# Side-chain swaps in a minibinder against a bacterial peroxiredoxin

The target is a thioredoxin-dependent peroxiredoxin, a peroxide-reducing enzyme, from Pseudomonadota. The site combines an exposed hydrophobic stretch with polar loops and several charged side chains.

Target sequence: MKPALSRSGLAALALLALAAAAAAQESPTTGQPAPDFRLQDQNGEWHSLSDYRGKWVVMYFYPKDNTPGCTTQACELRDNIFAFREVGAVILGVSVDDVTSHKEFAEEYSLPFPILADAEKKVATRYGVLTKFLGMMELARRDTFLIDPQGRIAKHYVKVDPEGHSEMVLADLKALVAGKPDGKSG

Starting binder, 69 residues: QKYTREEMREILMRAFRQELRRRRQQQGQQTEEEREEERRLQQSAPQVIDQFMDDDDPEAFDAEVLQQQ

Modelled complex:
Amino acid sequence: MKPALSRSGLAALALLALAAAAAAQESPTTGQPAPDFRLQDQNGEWHSLSDYRGKWVVMYFYPKDNTPGCTTQACELRDNIFAFREVGAVILGVSVDDVTSHKEFAEEYSLPFPILADAEKKVATRYGVLTKFLGMMELARRDTFLIDPQGRIAKHYVKVDPEGHSEMVLADLKALVAGKPDGKSG
Amino acid sequence: QKYTREEMREILMRAFRQELRRRRQQQGQQTEEEREEERRLQQSAPQVIDQFMDDDDPEAFDAEVLQQQ
């Protein structure tokens, strides 16, 4: 048992300061321009955020191809793809896996949306979602950003549960589309 | 599922070992405390990988997160 409550308070402040220094990049907040990117999908095709101007973008980061949660999340988004398209949205997956891994993952599960290879980890860094696994391997957190047709962050989902996430995002997106982004949504 | 749990464990263990070798090439940039932490993580890697496959959370065994528990 550790009775040093005052030392725990000082350790908490030191850990917060250290965590801030270790997290060199903060995630963009609602209303800010989404950081741009230029990444290849599973077929080697290049994608930039500006390619999607005029559409809503569901940009979901995930840790690693073929893991159970990443598979569940991708398959639920796949199963809802037509509902997303109906409201004017595209889905982009992003992980630090390479194009070859993405091609196998997308083929195995028949994913109908681009999965972008952030192998250099620059996009996950700019979105503030790069983290460490086993203290040394850098992977993306399971965060989703909803980006409006003008390229601004409309919502940031932190550390999402793969199950049910697609339905949650779809419901939020429908509400945003109905309210329009120019400050008319409350 | 394309991979069994055992196959996924082996894939993640291989990735971890490859990263460990790459990092040892750069060890002149690491403190003694970082090298000792690396050794402890290497010993616990099978358990941490199993936890990751169960929780799908890469931060489950982050040293900073564990200190807050």

Initially, the binder's first two helices cover target Phe133, Leu134, Met136 and Met137 and the loop around target Lys64. Its N-terminus lies beside target Glu108, and an acidic stretch after helix 2 faces target Arg142 and Lys159.

All structures and outcomes here come from computation, not measurement. Each design is made from, and compared with, the best so far, called the parent.

## F16W + E64M

If we introduce F16W + E64M, we see looser predicted binding. In the parent, binder Phe16 rests against target Leu134, Met136 and Met137, while binder Glu64 makes no lasting contact. Tryptophan may be too bulky here, but the variant cannot be placed reliably, leaving the cause uncertain.

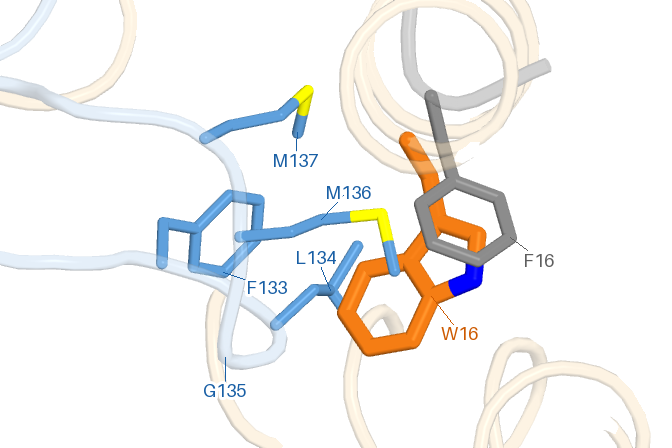
F16W, overlaid on the parent's pose, beside target Phe133 to Met137, with the old side chain gray, the new one orange and target residues blue. These views use one predicted model apiece and draw its polar contacts as dashes; a bond that most other predictions lack is treated as absent in the text.

## A15D + A63E

The model's output for A15D + A63E is improved binding. In helix 1, binder Ala15 only grazes target Met137, whereas Asp15 forms a salt bridge with target Lys64. Binder position 63 stays off the interface, making the charge pair the likelier cause, though it is not tested alone. Both swaps are kept.

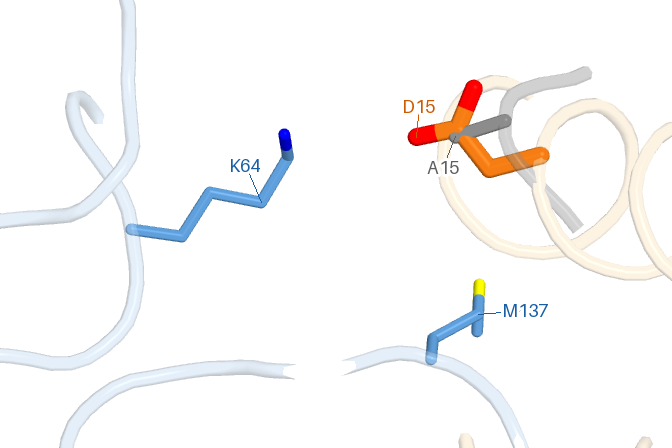
A15D beside target Lys64 and Met137.

## A45L + P58V

Predicted affinity following A45L + P58V decreases. Binder Leu45 loses alanine's contact with target Leu134, and binder Val58 keeps proline's contacts with target Pro63 and Thr131 but misses Phe133. The pose shifts, and binder Phe16 leaves target Leu134 and Met136, suggesting a poorer hydrophobic fit. The parent stands.

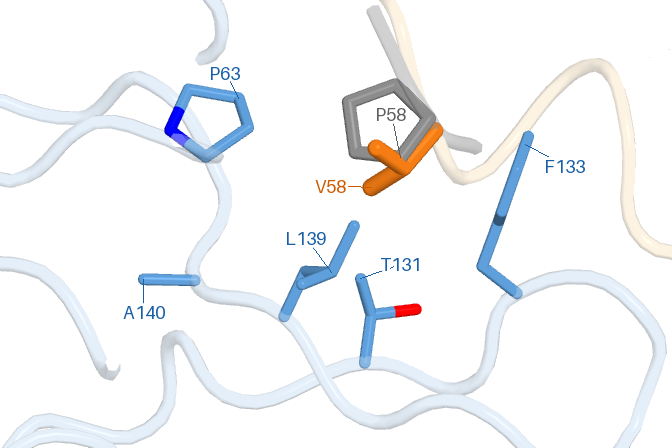
P58V beside target Pro63, Thr131 and Phe133.

## E37R

Modeling suggests that, upon E37R, the binder gains affinity. In helix 2, binder Glu37 has no stable partner, but the longer arginine hydrogen-bonds to the backbone of target Gly135. Binder Arg23 also gains a bond to the backbone of target Met136. These bonds plausibly secure the hydrophobic patch's edge, and the swap is kept.

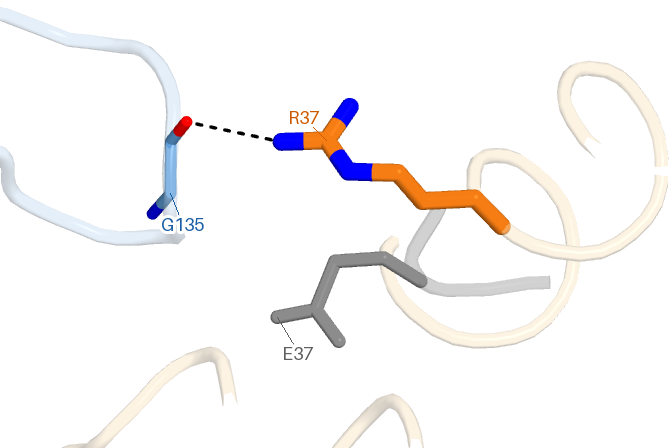
E37R beside target Gly135.

## Q1G + Y3K

Modeled with the target, Q1G + Y3K is seemingly a stronger binder. Binder Lys3 touches target Asn66 as tyrosine did, and binder Gly1 remains peripheral. Elsewhere, binder Phe52 gains target Lys64 and binder Asp56 gains target Thr67 and Cys70, while binder Arg37 loses its hydrogen bond. The benefit may therefore be indirect. Both swaps carry forward.

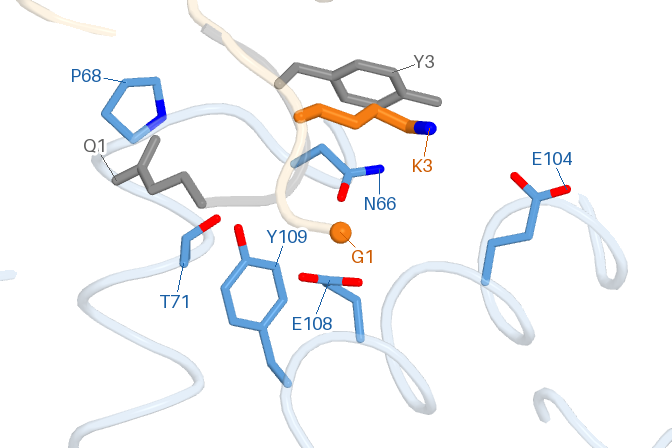
Q1G + Y3K near target Asn66, Pro68, Glu108 and Tyr109.

## K2E

After K2E, the binder is predicted to hold the target more loosely than the parent does. Binder Lys2 lies against target Glu108 and Tyr109. Glutamate preserves the backbone hydrogen bond to Glu108 but brings two negative charges together, probably causing repulsion. Binder Asp56 also loses target Thr67 and Cys70. The swap is dropped.

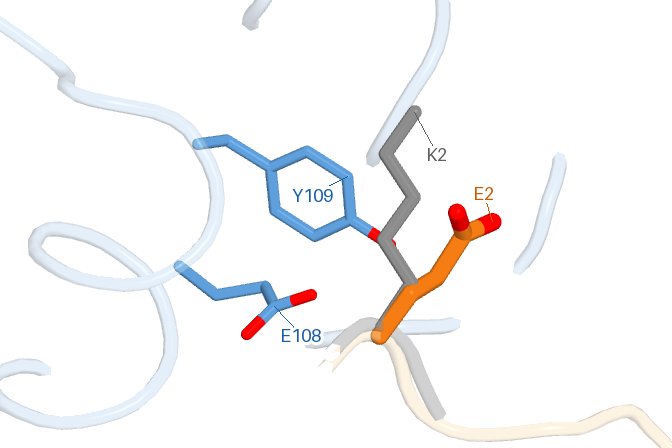
K2E beside target Glu108 and Tyr109.

## K3R + F52I

Introducing K3R + F52I gives far looser predicted binding. In the parent, binder Lys3 touches target Asn66, and binder Phe52 spans target Lys64, Thr67 and Phe133 from helix 2. The smaller, branched isoleucine probably cannot replace that ring, although no dependable pose is available to show this. Neither swap is kept.

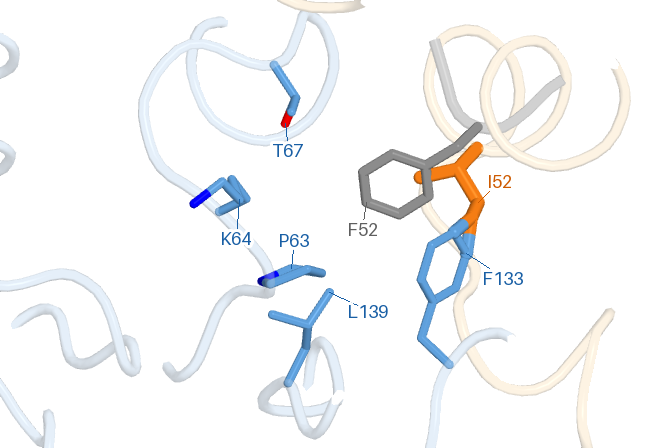
F52I near target Lys64, Thr67 and Phe133.

## K2P + E19A

For K2P + E19A, the model reports improved binding. Binder Pro2 still touches target Glu108, without the backbone hydrogen bond. Binder Ala19 retains glutamate's contacts with target Met136 and Met137, which may prefer an uncharged neighbor, and binder Phe61 now reaches target Phe133. The swaps' contributions are not separated, and both join the parent.

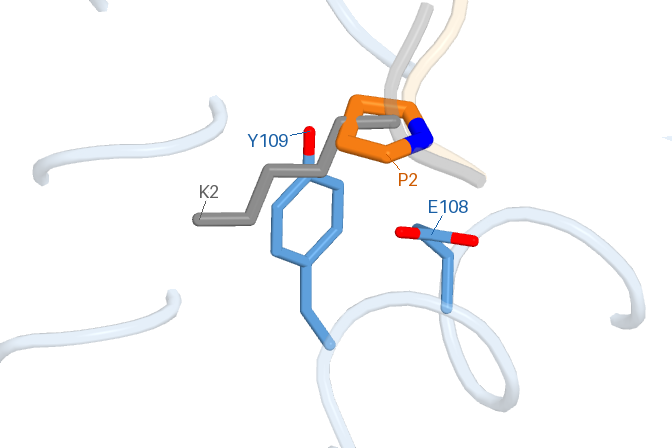
K2P beside target Glu108 and Tyr109.

## A19E + F61L

Relative to the parent, computed affinity falls with A19E + F61L. Binder Glu19 returns a charge beside target Met136 and Met137, while binder Leu61, in helix 3, loses the ring's contact with target Phe133. Either change could be responsible, and both are discarded.

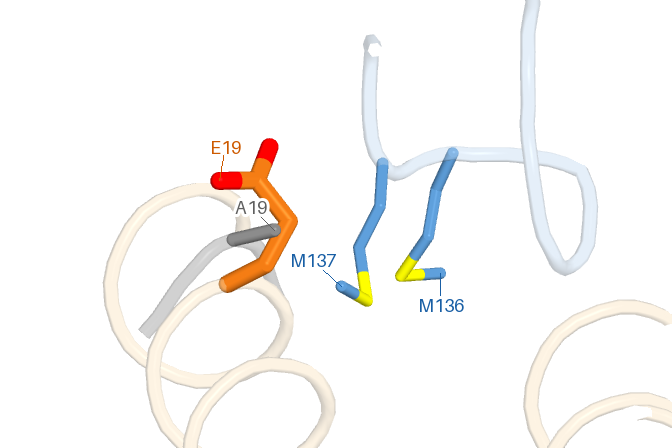
A19E beside target Met136 and Met137.

## P2R + F52L

Modeling suggests a large loss of affinity upon P2R + F52L. Binder Arg2 gains a salt bridge with target Glu108, and binder Leu52 still touches target Phe133, but binder Asp57 loses its bridge to target Lys159. These contacts hardly explain so large a drop, which may reflect the missing aromatic ring. The parent stands.

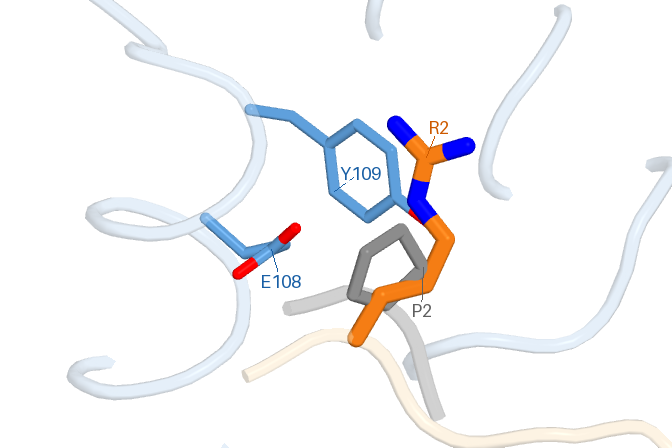
P2R beside target Glu108 and Tyr109.

## P2H + F52L + M53V + P58N

The modeled P2H + F52L + M53V + P58N variant appears a much weaker binder. Binder Asn58 trades proline's packing against target Pro63, Thr131 and Phe133 for a hydrogen bond to the backbone of target Val160, and the pose moves. Binder His2 bonds to target Glu108, Leu52 touches target Thr67 and Phe133, and Val53 remains marginal. The new polar bonds seemingly cannot replace the lost packing. All four swaps are dropped.

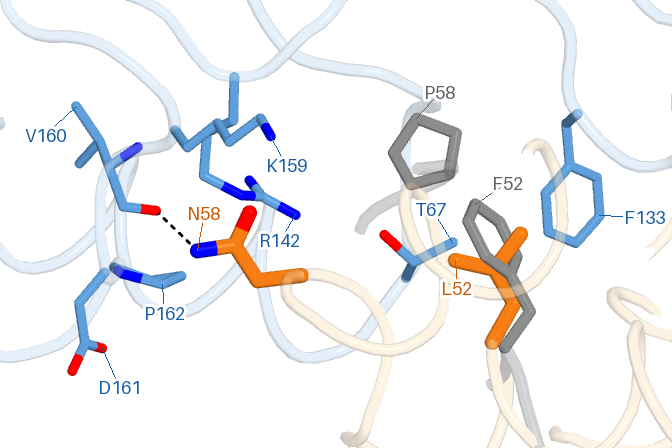
P58N and F52L, with the parent overlaid on the new pose, near target Thr67, Phe133 and Val160.

## A45I + F61V

After A45I + F61V, the binder's predicted hold is far looser. Binder Ile45 loses target Leu134, as leucine did, although binder Val61 touches target Phe133 and Leu134. Binder Ile49 also leaves target Phe133, and binder Ala19 leaves target Met136. Bulk at position 45 may disturb helix 2's seating, but F61V could share the blame. Neither is retained.

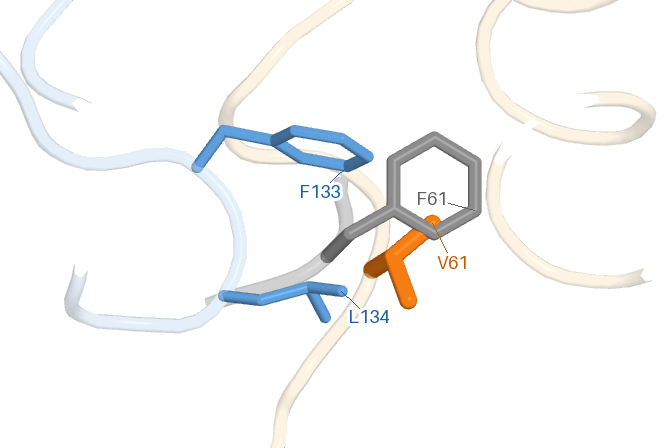
F61V beside target Phe133 and Leu134.

## R23Y + V48G + M53L + D56G

If we introduce R23Y + V48G + M53L + D56G, predicted binding tightens. Binder Tyr23 and Leu53 replace glancing contacts with packing against target Met136 and Thr67, respectively. Binder Gly48 largely withdraws from target Phe133 and Leu134. Binder Gly56 gives up aspartate's hydrogen bonds and salt bridge, but bonds to target Arg142 through its backbone. Added packing, including binder Phe52 against target Pro63 and Lys64, may outweigh these losses. All four carry forward together.

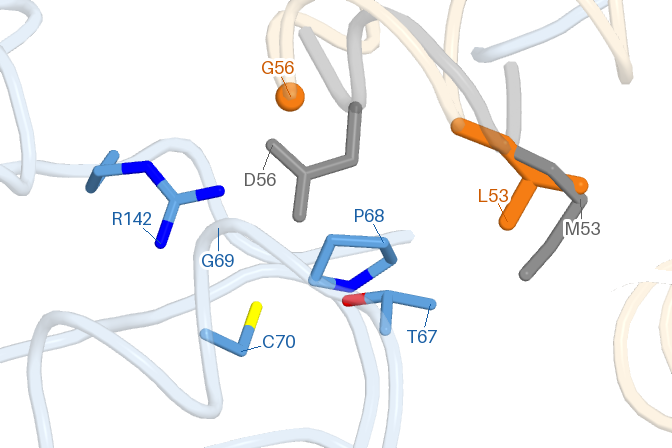
D56G and M53L near target Thr67 to Cys70 and Arg142.

## Q26E + Q42E

The model's output for Q26E + Q42E is essentially unaltered binding. Neither helical position engages the target steadily, before or after. Binder Asp57 loses target Lys159 and binder Phe61 loses target Leu134, apparently at little cost. The parent stays.

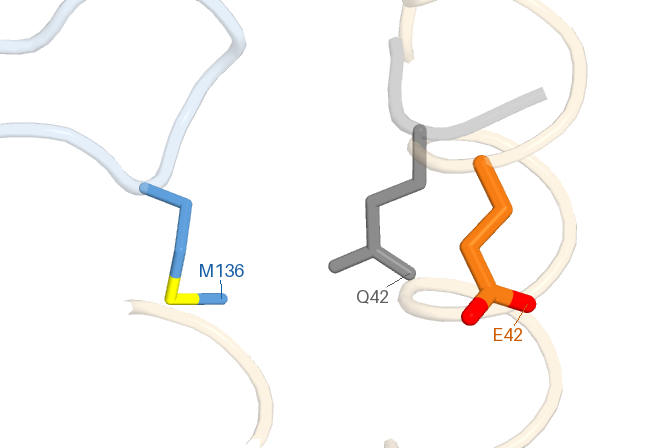
Q42E with target Met136.

## P2K + D15A + L53M + F61L

Predicted affinity following P2K + D15A + L53M + F61L decreases. Binder Ala15 cannot form the salt bridge with target Lys64, Met53 moves from target Thr67 to Pro68, and Leu61 only brushes target Leu134. Binder Lys2 regains its backbone bond to target Glu108, apparently without making up the difference. The set is discarded.

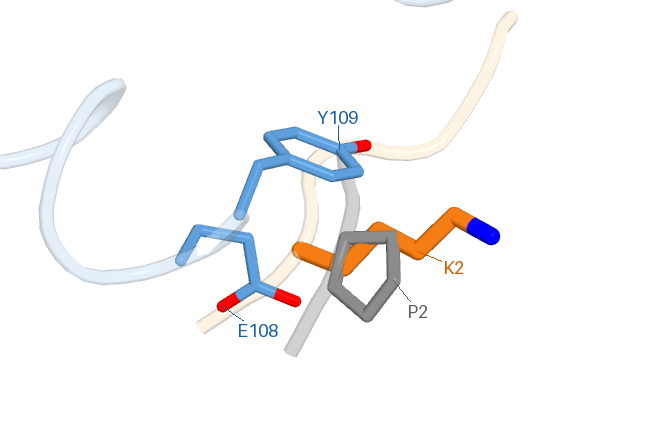
P2K beside target Glu108 and Tyr109.

## R9K + D55T

Modeling suggests that the binder retains its affinity upon R9K + D55T. Both positions, in helices 1 and 2, lack persistent target contacts with either residue, which probably explains the tolerance. The parent is unchanged.

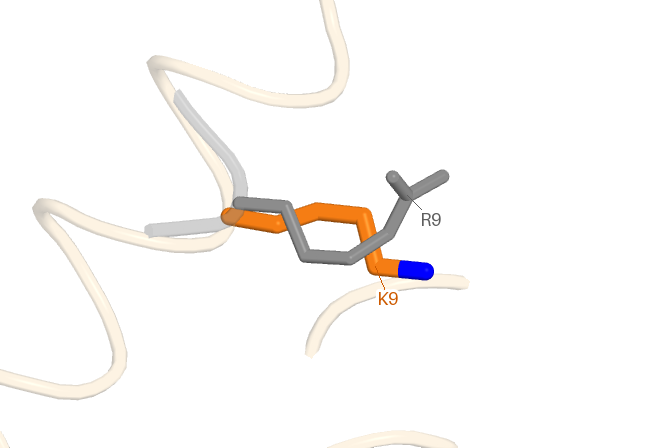
R9K, with no target residue close enough to draw.

## E36Q

Modeled in the complex, E36Q seems no different as a binder. Neither glutamate nor glutamine at this helix 2 position engages the target steadily, so removing the charge presumably matters little. The swap is not adopted.

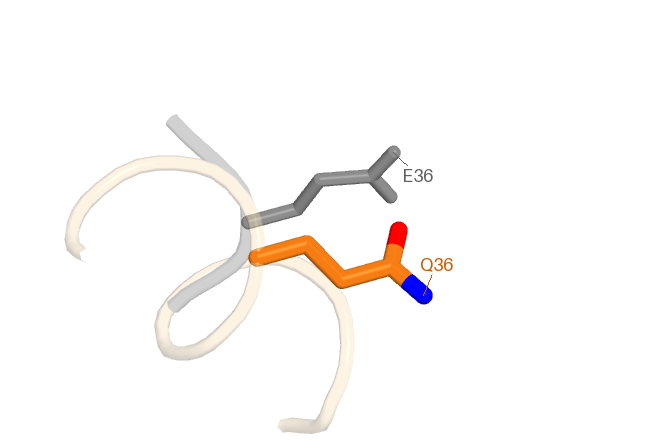
E36Q, with no target residue within drawing range.

## The final design and what the target favors

The best design overall comes from R23Y + V48G + M53L + D56G and also carries Q1G, K2P, Y3K, A15D, E19A, E37R and A63E. Its predicted binding is far better than the starting binder's, and its interface is modeled with confidence.

Final sequence: GPKTREEMREILMRDFRQALRRYRQQQGQQTEEERERERRLQQSAPQGIDQFLDDGDPEAFDEEVLQQQ

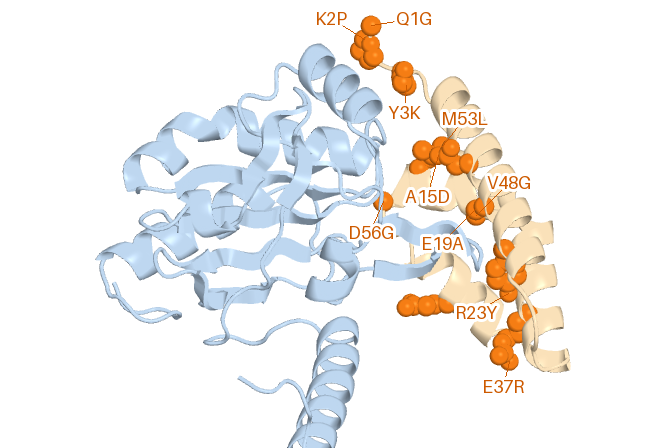
The final complex, with the target pale blue, the binder pale orange and side chains that differ from the start as orange spheres.

The predictions favor broad hydrophobic coverage of target Phe133, Leu134, Met136 and Met137, supplied by binder Phe16, Ala19, Leu20, Tyr23, Ile49 and Phe61. Binder Phe52 and Pro58 link target Phe133 to the loop around target Pro63. Every design replacing the aromatic ring at 52 fares far worse, and those replacing Phe16, Pro58 or Phe61, or enlarging Ala45, also lose ground, though always alongside other swaps.

Around this core, the predictions favor acidic side chains opposite target lysines: binder Asp15 at Lys64, and binder Asp57 and Glu59 at Lys159. Arginine is preferred to glutamate at binder position 37, although its hydrogen bond does not persist. They argue against an acid at binder position 2, beside target Glu108, and more tentatively against a charge at binder position 19, beside the target's methionines.